Engineer: The target is CsgH, a curli-like amyloid fiber formation chaperone from Sphingomonas, or possibly one domain of it: MMLPPEPPAVQTPAPDQVAQPVRAIVTRTGNGVHVVLIGESARAIRVDYTLTAGGHGNRATQGGAARLEPGRRATLLDLTQHGGGDWSGVLEVRVDGYPAYRTALHAAG

The starting nanobody, numbered sequentially along its chain, is: QVQLQESGGGLVQAGGSLRLSCAASGTPIRYNGAGWYRQAPGKERELVASISSGGSIKYADSVKGRFTISRDNAKNTVYLQMNSLKPEDTAVYYCAVKIDINPGRGEYIIYWGQGTQVTVSS

Backbone model:
């Protein structure tokens, strides 16, 4: 399934710059999975985020809020989960004034 | 390390009762919120009942008067007594414990149990 990606020529709020300001870096470690959430935005915005993640039997949802400022990378979450042979995650982010988005996360390896 | 162990699920005829238990370890539940959620096939997970750290209790409208949440702080356990069960109560039931990590920033974590199946037959 393909989505049309491009905003119209009329420059309403810059959707690509504020649409998905939070991303996850997921790394399999020797004993588990390391997840870092990074927030970056070209505009000052407020985000609410939740990460639901884990393997079988150790799932958790961690949430919070942050203000993102232009030109500053923010680490919103930095965690390690032990085990995780069947690890998966879902990042949900709400940007003030925009629809929430969800990103499915998997640990390579 | 917080762990939640659910028990008490099973197969029951309509009109029957079940009591679910959720034993928590790694955190005292007396200072935290706890609750029961359920998820039927093809549906989103929904809140069934919750009890706040201060003792305030909330129920989904569909279970009011039939289900009772309680906790035993000495056993670090949360219960869900389910009476007058209906086929529409069939779901996987999940225990959850919510811990506020940084209240000034709205940061929290919810730990989930593995789920226990409840099946209510006609």
């Amino acid at each position: 399934m393909m989505l049309p990606p491009e905003p119209p020529a009329v420059q309403t709020p810059a959707p690509d710059q504020v649409a998905q300001p939070v991303r996850a870096i997921v790394t399999r470690t020797g004993n588990g999975v390391h997840v870092v959430l990074i927030g970056e935005s070209a505009r000052a915005i407020r985000v609410d985020y939740t990460l639901t993640a884990g393997g079988h039997g150790n799932r958790a949802t961690q949430g919070g809020a942050a203000r993102l400022e232009p030109g500053r990378r923010a680490t919103l979450l930095d965690l390690t989960q032990h085990g995780g042979g069947d690890w998966s995650g879902v990042l949900e982010v709400r940007v003030d004034g925009y629809p929430a988005y969800r990103t499915a996360l998997h640990a390579a390896g | 390390q917080v762990q939640l162990q659910e028990s008490g699920g099973g197969l029951v005829q309509a009109g029957g009762s079940l009591r679910l238990s959720c034993a928590a370890s790694g955190t005292p539940i007396r200072y935290n919120g706890a609750g029961w959620y359920r998820q039927a096939p093809g549906k989103e997970r929904e809140l069934v009942a919750s009890i706040s750290s201060g003792g305030s209790i909330k129920y989904a409208d569909s279970v009011k008067g039939r289900f009772t949440i309680s906790r035993d702080n000495a056993k670090n356990t949360v219960y869900l007594q389910m009476n007058s069960l209906k086929p529409e109560d069939t779901a996987v039931y999940y225990c959850a414990v919510k811990i506020d990590i940084n209240p000034g920033r709205g940061e929290y974590i919810i730990y989930w149990g593995q789920g226990t199946q409840v099946t209510v037959s006609s």

Analyst: All structures and binding effects here are computed, not measured, and may be mistaken.

Engineer: The first variant puts isoleucine in place of the binder's Arg105 and phenylalanine in place of Tyr108, both in CDR3. Arg105 grazes target Ala65, while Tyr108 rests on target Gly63 and shares a backbone hydrogen bond with it.

Analyst: Computed binding is about level, so the starting design remains the incumbent. Both positions keep their contacts, and binder Ile110 now rests on target Thr61. The tyrosine hydroxyl looks dispensable.

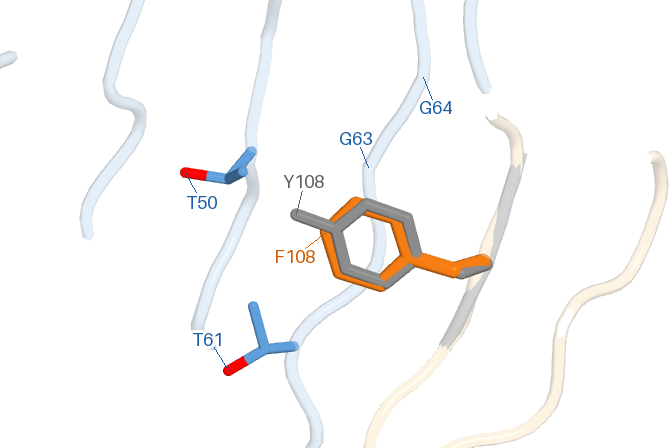
Phenylalanine replacing Tyr108 near target Thr61 and Gly63, with the old side chain gray, the new one orange and target residues blue. In every panel, a dashed line is a polar contact in that particular model; the discussion ignores those that don't recur across predictions.

Engineer: What about tyrosine in place of both Glu107 and Ile110, with leucine for Tyr111? Glu107 skims target Tyr49, Gly63 and Gly64, Ile110 pairs backbones with target Thr61, and Tyr111 leans on target Ala60.

Analyst: That is a much poorer predicted binder, with no reliable placement on the target. The swaps may disturb the backbone pairing, but none can be singled out.

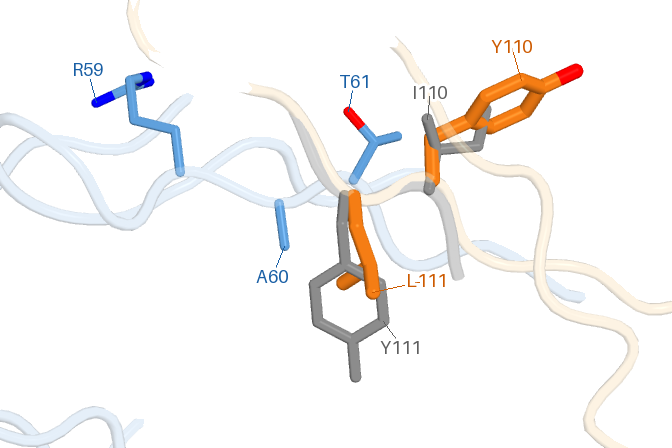
Tyr110 and Leu111 overlaid on the incumbent's pose, near target Arg59, Ala60 and Thr61.

Engineer: Take glutamate in place of Gly104, which has no lasting target contact, and phenylalanine again for Tyr108, over target Gly63.

Analyst: The calculation favors this, and it becomes the incumbent. Phe108 keeps its contacts, and binder Arg105 gains a backbone hydrogen bond to target Ala65. Glu104 makes no lasting contact either, so it may act through loop shape, though its role isn't isolated.

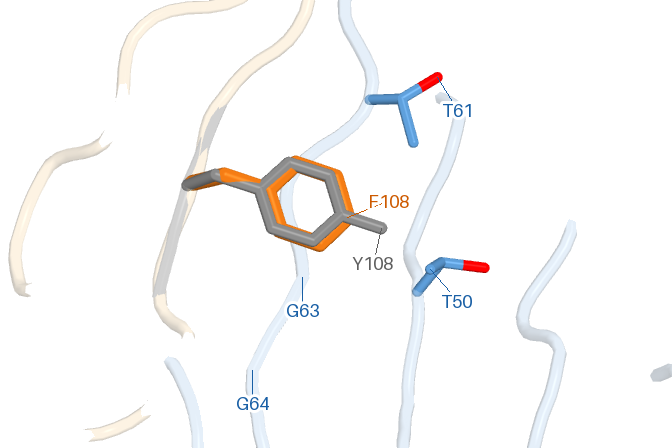
Phenylalanine replacing Tyr108, with target Thr50, Thr61, Gly63 and Gly64.

Engineer: And asparagine in place of Gly106 and Phe108, plus glutamine for Tyr111? Gly106 brushes target Gly63 and Gly64, and the two rings cover target Gly63 and Ala60.

Analyst: Computed binding falls sharply, and no convincing complex forms. Glycine and alanine leave flat patches that rings cover well, so amides may be poor substitutes.

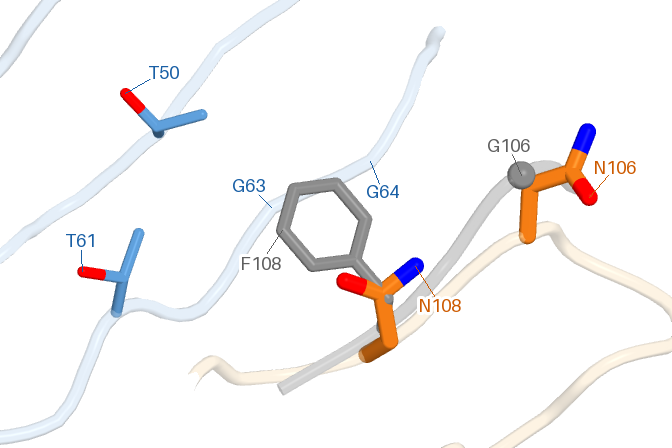
Asn106 and Asn108 overlaid on the incumbent's pose, near target Gly63 and Gly64.

Engineer: Suppose glutamine goes in place of Ile109, which lies against target Ala60 and Gln62, and valine replaces Tyr111, also on Ala60.

Analyst: The pair is predicted to be very harmful, leaving the docking uncertain. Losing nonpolar cover around target Ala60 is a plausible cause.

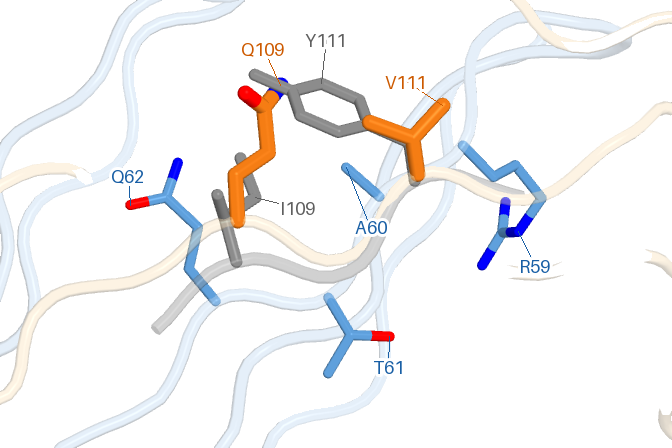
Gln109 and Val111 overlaid on the incumbent's pose, near target Ala60 and Gln62.

Engineer: How about lysine in place of Gly106 and glutamine in place of Glu107? Both old residues only skim target Gly63 and Gly64, with Glu107 also near target Tyr49.

Analyst: Computed binding goes up, making this the incumbent. The pose shifts, and Lys106 settles against target Ala65, despite the like charge of target Arg46 nearby. Gln107 adds a faint touch on target Leu76. Lysine's long hydrocarbon stem probably supplies packing that glycine cannot.

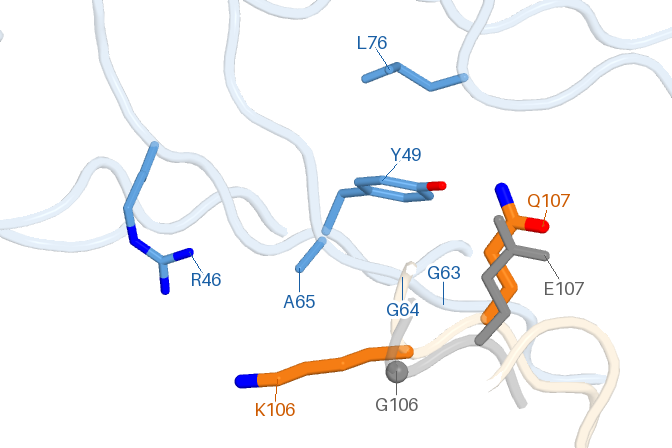
Lys106 and Gln107 replacing glycine and glutamate, with target Arg46, Tyr49, Ala65 and Leu76.

Engineer: Consider alanine in place of Ile109 and asparagine in place of Ile110. The first sits on target Ala60 and Gln62, and the second bonds to target Thr61's backbone.

Analyst: This is strongly disfavored by the calculation, with no dependable pose. Isoleucine branches at its beta carbon, which suits an extended strand, so removing both may loosen the pairing.

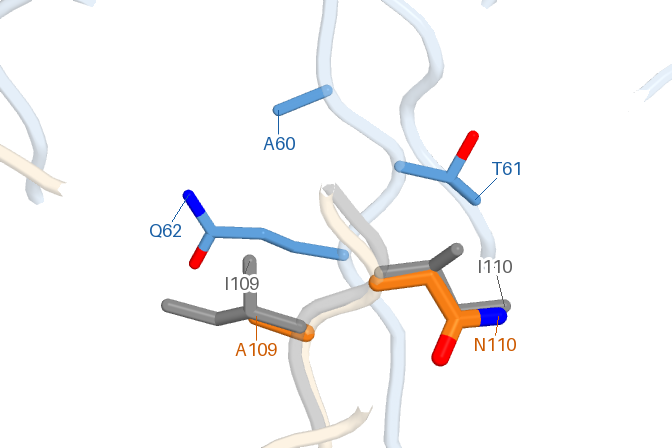
Ala109 and Asn110 replacing isoleucines, with target Ala60, Thr61 and Gln62.

Engineer: What of methionine in place of Arg105, backbone-bonded to target Ala65, and asparagine for Gln107, which grazes target Tyr49, Gly63, Gly64 and Leu76?

Analyst: It is a poorer predicted binder. Met105 keeps the bond, while the shorter Asn107 no longer reaches target Leu76. So small a contact change hardly explains the drop.

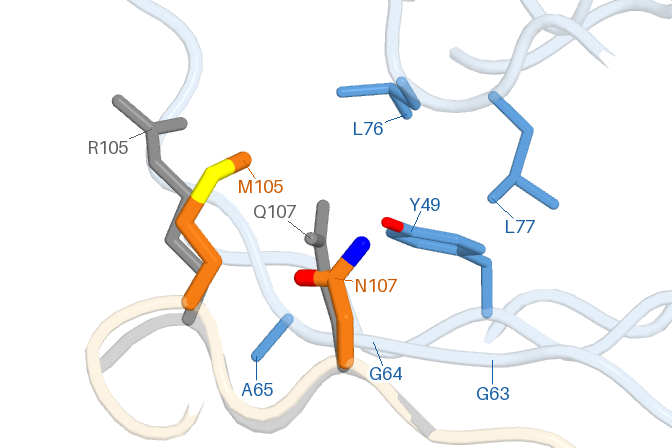
Met105 and Asn107 replacing arginine and glutamine, with target Tyr49, Ala65 and Leu76.

Engineer: Now threonine in place of Ile110, paired with target Thr61, and glutamate for Tyr111, which at this point only brushes target Arg59 and Ala60.

Analyst: Computed binding drops steeply, and the nanobody finds no clear position. Threonine retains the branching and glutamate might have attracted target Arg59, so nonpolar bulk may matter more here.

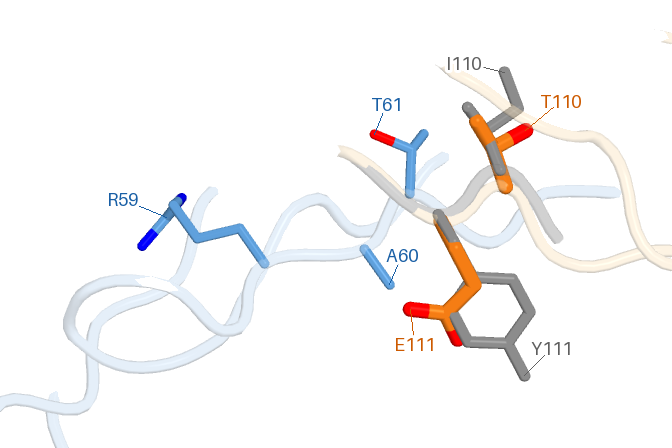
Thr110 and Glu111 overlaid on the incumbent's pose, near target Arg59, Ala60 and Thr61.

Engineer: Say tyrosine returns in place of Phe108, on target Gly63, with leucine for Ile109, on target Ala60 and Gln62.

Analyst: The result is a far poorer predicted binder, in a shifted pose. Tyr108 keeps its contacts, but Leu109 retains only target Gln62. Tyrosine was tolerated earlier, which casts suspicion on leucine and its lack of beta branching.

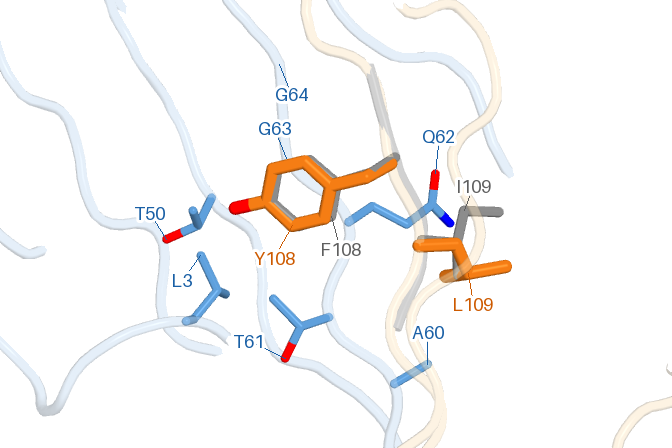
Tyr108 and Leu109 replacing phenylalanine and isoleucine, with target Ala60, Gln62 and Gly63.

Engineer: What happens with arginine in place of Lys106, leucine for Phe108 and aspartate for Ile110? The old residues meet target Ala65, Gly63 and Thr61, respectively.

Analyst: Together they are predicted to be severely harmful, and no trustworthy pose emerges. Aspartate is a poor strand former and leucine lacks a flat ring, but the blame can't be divided.

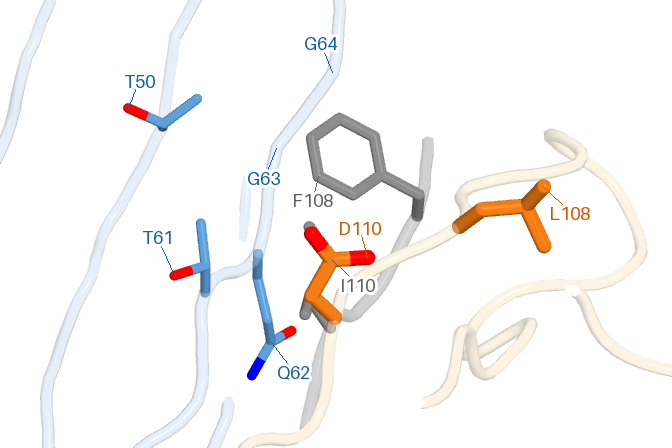
Leu108 and Asp110 overlaid on the incumbent's pose, near target Thr61 and Gly63.

Engineer: And methionine in place of Phe108, over target Gly63, with leucine again for Ile109, against target Ala60 and Gln62?

Analyst: The calculation heavily disfavors it. The pose moves, and Met108 keeps the backbone bond but stops covering target Gly63. Leu109 again holds only target Gln62, and appearing in both of these declines makes it more suspect.

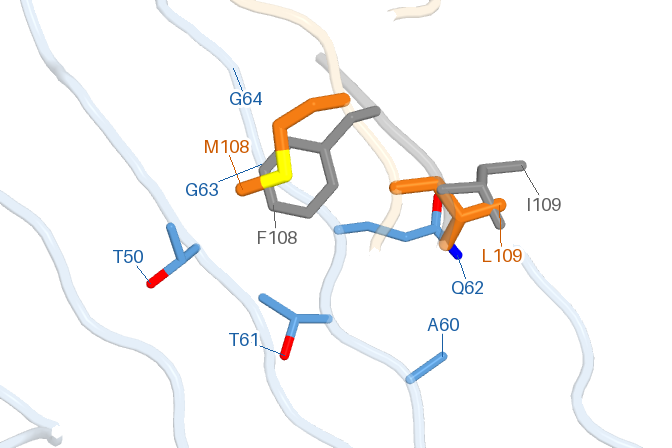
Met108 and Leu109 replacing phenylalanine and isoleucine, with target Ala60, Gln62 and Gly63.

Engineer: Take tyrosine in place of Ile110, bonded to target Thr61, and phenylalanine for Tyr111, lightly touching target Arg59 and Ala60.

Analyst: Computed binding goes down a long way. Yet Tyr110 preserves the backbone bond and Phe111 rests on target Ala60, so the contacts don't account for it.

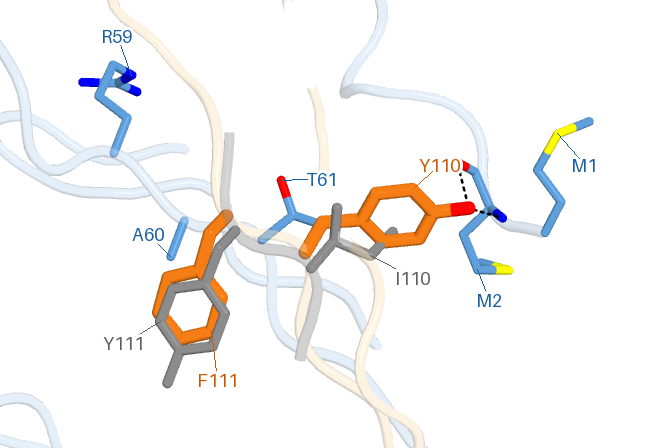
Tyr110 and Phe111 replacing isoleucine and tyrosine, with target Arg59, Ala60 and Thr61.

Engineer: How about serine in place of Ala34, a CDR1 residue without lasting target contact, and glycine back for Lys106, which lies on target Ala65 near Arg46?

Analyst: This is predicted to be harmful. Ser34 also stays off the target, and Gly106 merely skims target Gly63 and Gly64. Lysine's packing appears to outweigh any repulsion.

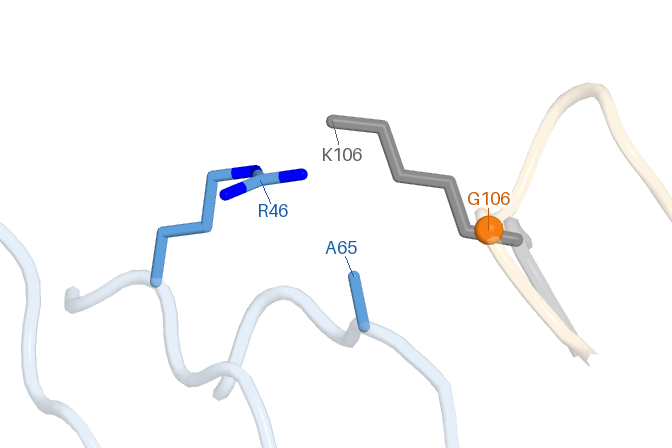
Glycine replacing Lys106, with target Arg46 and Ala65.

Engineer: Suppose serine again goes in place of Ala34, with arginine for Gln107 and valine for Ile109. Ala34 is off the interface, Gln107 grazes target Tyr49, Gly63, Gly64 and Leu76, and Ile109 meets target Ala60 and Gln62.

Analyst: That gives a better predicted binder and a new incumbent. Arg107 hydrogen-bonds to target Gln62 and the backbone of Gly63, plausibly thanks to its reach and multiple donors. Ser34 remains out of contact. Val109 holds only target Gln62, as leucine did, so beta branching may matter more than reaching Ala60.

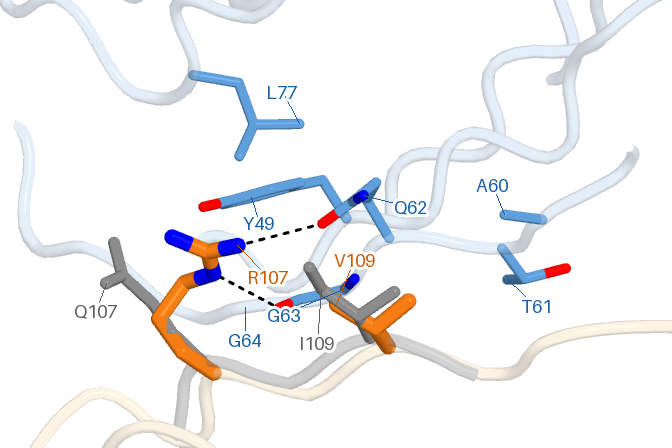
Arg107 and Val109 replacing glutamine and isoleucine, with target Ala60, Gln62 and Gly63.

Engineer: What about glutamine back in place of Arg107, bonded to target Gln62 and Gly63, and isoleucine for Val109, on target Gln62?

Analyst: Computed binding goes down. The pose shifts and Gln107 loses both hydrogen bonds, while Ile109 still meets target Gln62. Ser34 stays, so it can't explain the earlier gain alone. Arginine is the likelier source, though it is never separated from valine.

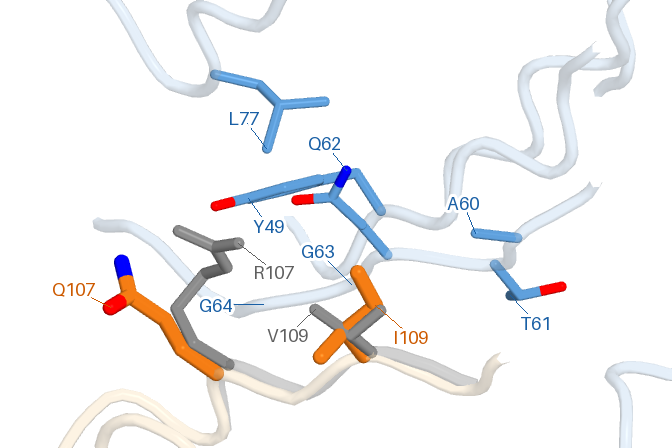
Gln107 and Ile109 replacing arginine and valine, with target Gln62 and Gly63.

Engineer: Which design comes out best?

Analyst: The incumbent carrying Ser34, Glu104, Lys106, Arg107, Phe108 and Val109, a far better predicted binder than the start, with a confidently modelled interface: QVQLQESGGGLVQAGGSLRLSCAASGTPIRYNGSGWYRQAPGKERELVASISSGGSIKYADSVKGRFTISRDNAKNTVYLQMNSLKPEDTAVYYCAVKIDINPERKRFVIYWGQGTQVTVSS

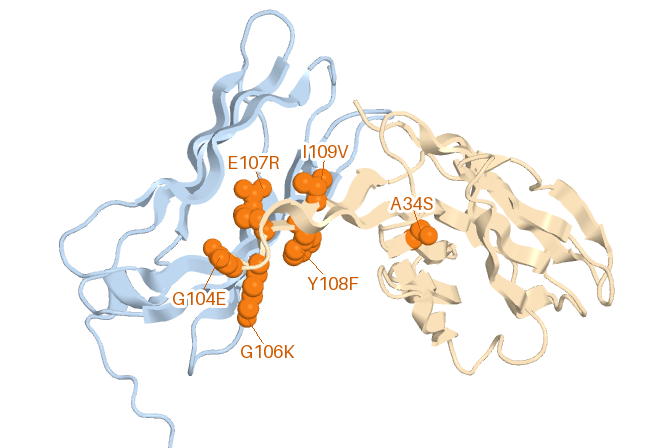
The final complex, with the target pale blue, the binder pale orange and side chains that differ from the start as orange spheres.

Engineer: What does this target want from a binder?

Analyst: The predictions favor an extended strand running alongside target Arg59 to Ala65. Binder Arg105, Phe108, Ile110 and framework Trp112 make backbone bonds to target Ala65, Gly63, Thr61 and Arg59, respectively. Trp112 also covers target Arg59 and Ala60 and bonds to Thr61, while binder Gln114 rests on target Gly57.

Among binder side chains, they favor lysine's long stem at 106, a far-reaching hydrogen-bond donor at 107, an aromatic ring at 108, valine or isoleucine at 109, and retaining Ile110 and Tyr111. They argue against glycine at 106, leucine at 109, and polar or charged replacements across 108 to 111. Since the swaps come in groups, these single-position preferences remain inferences.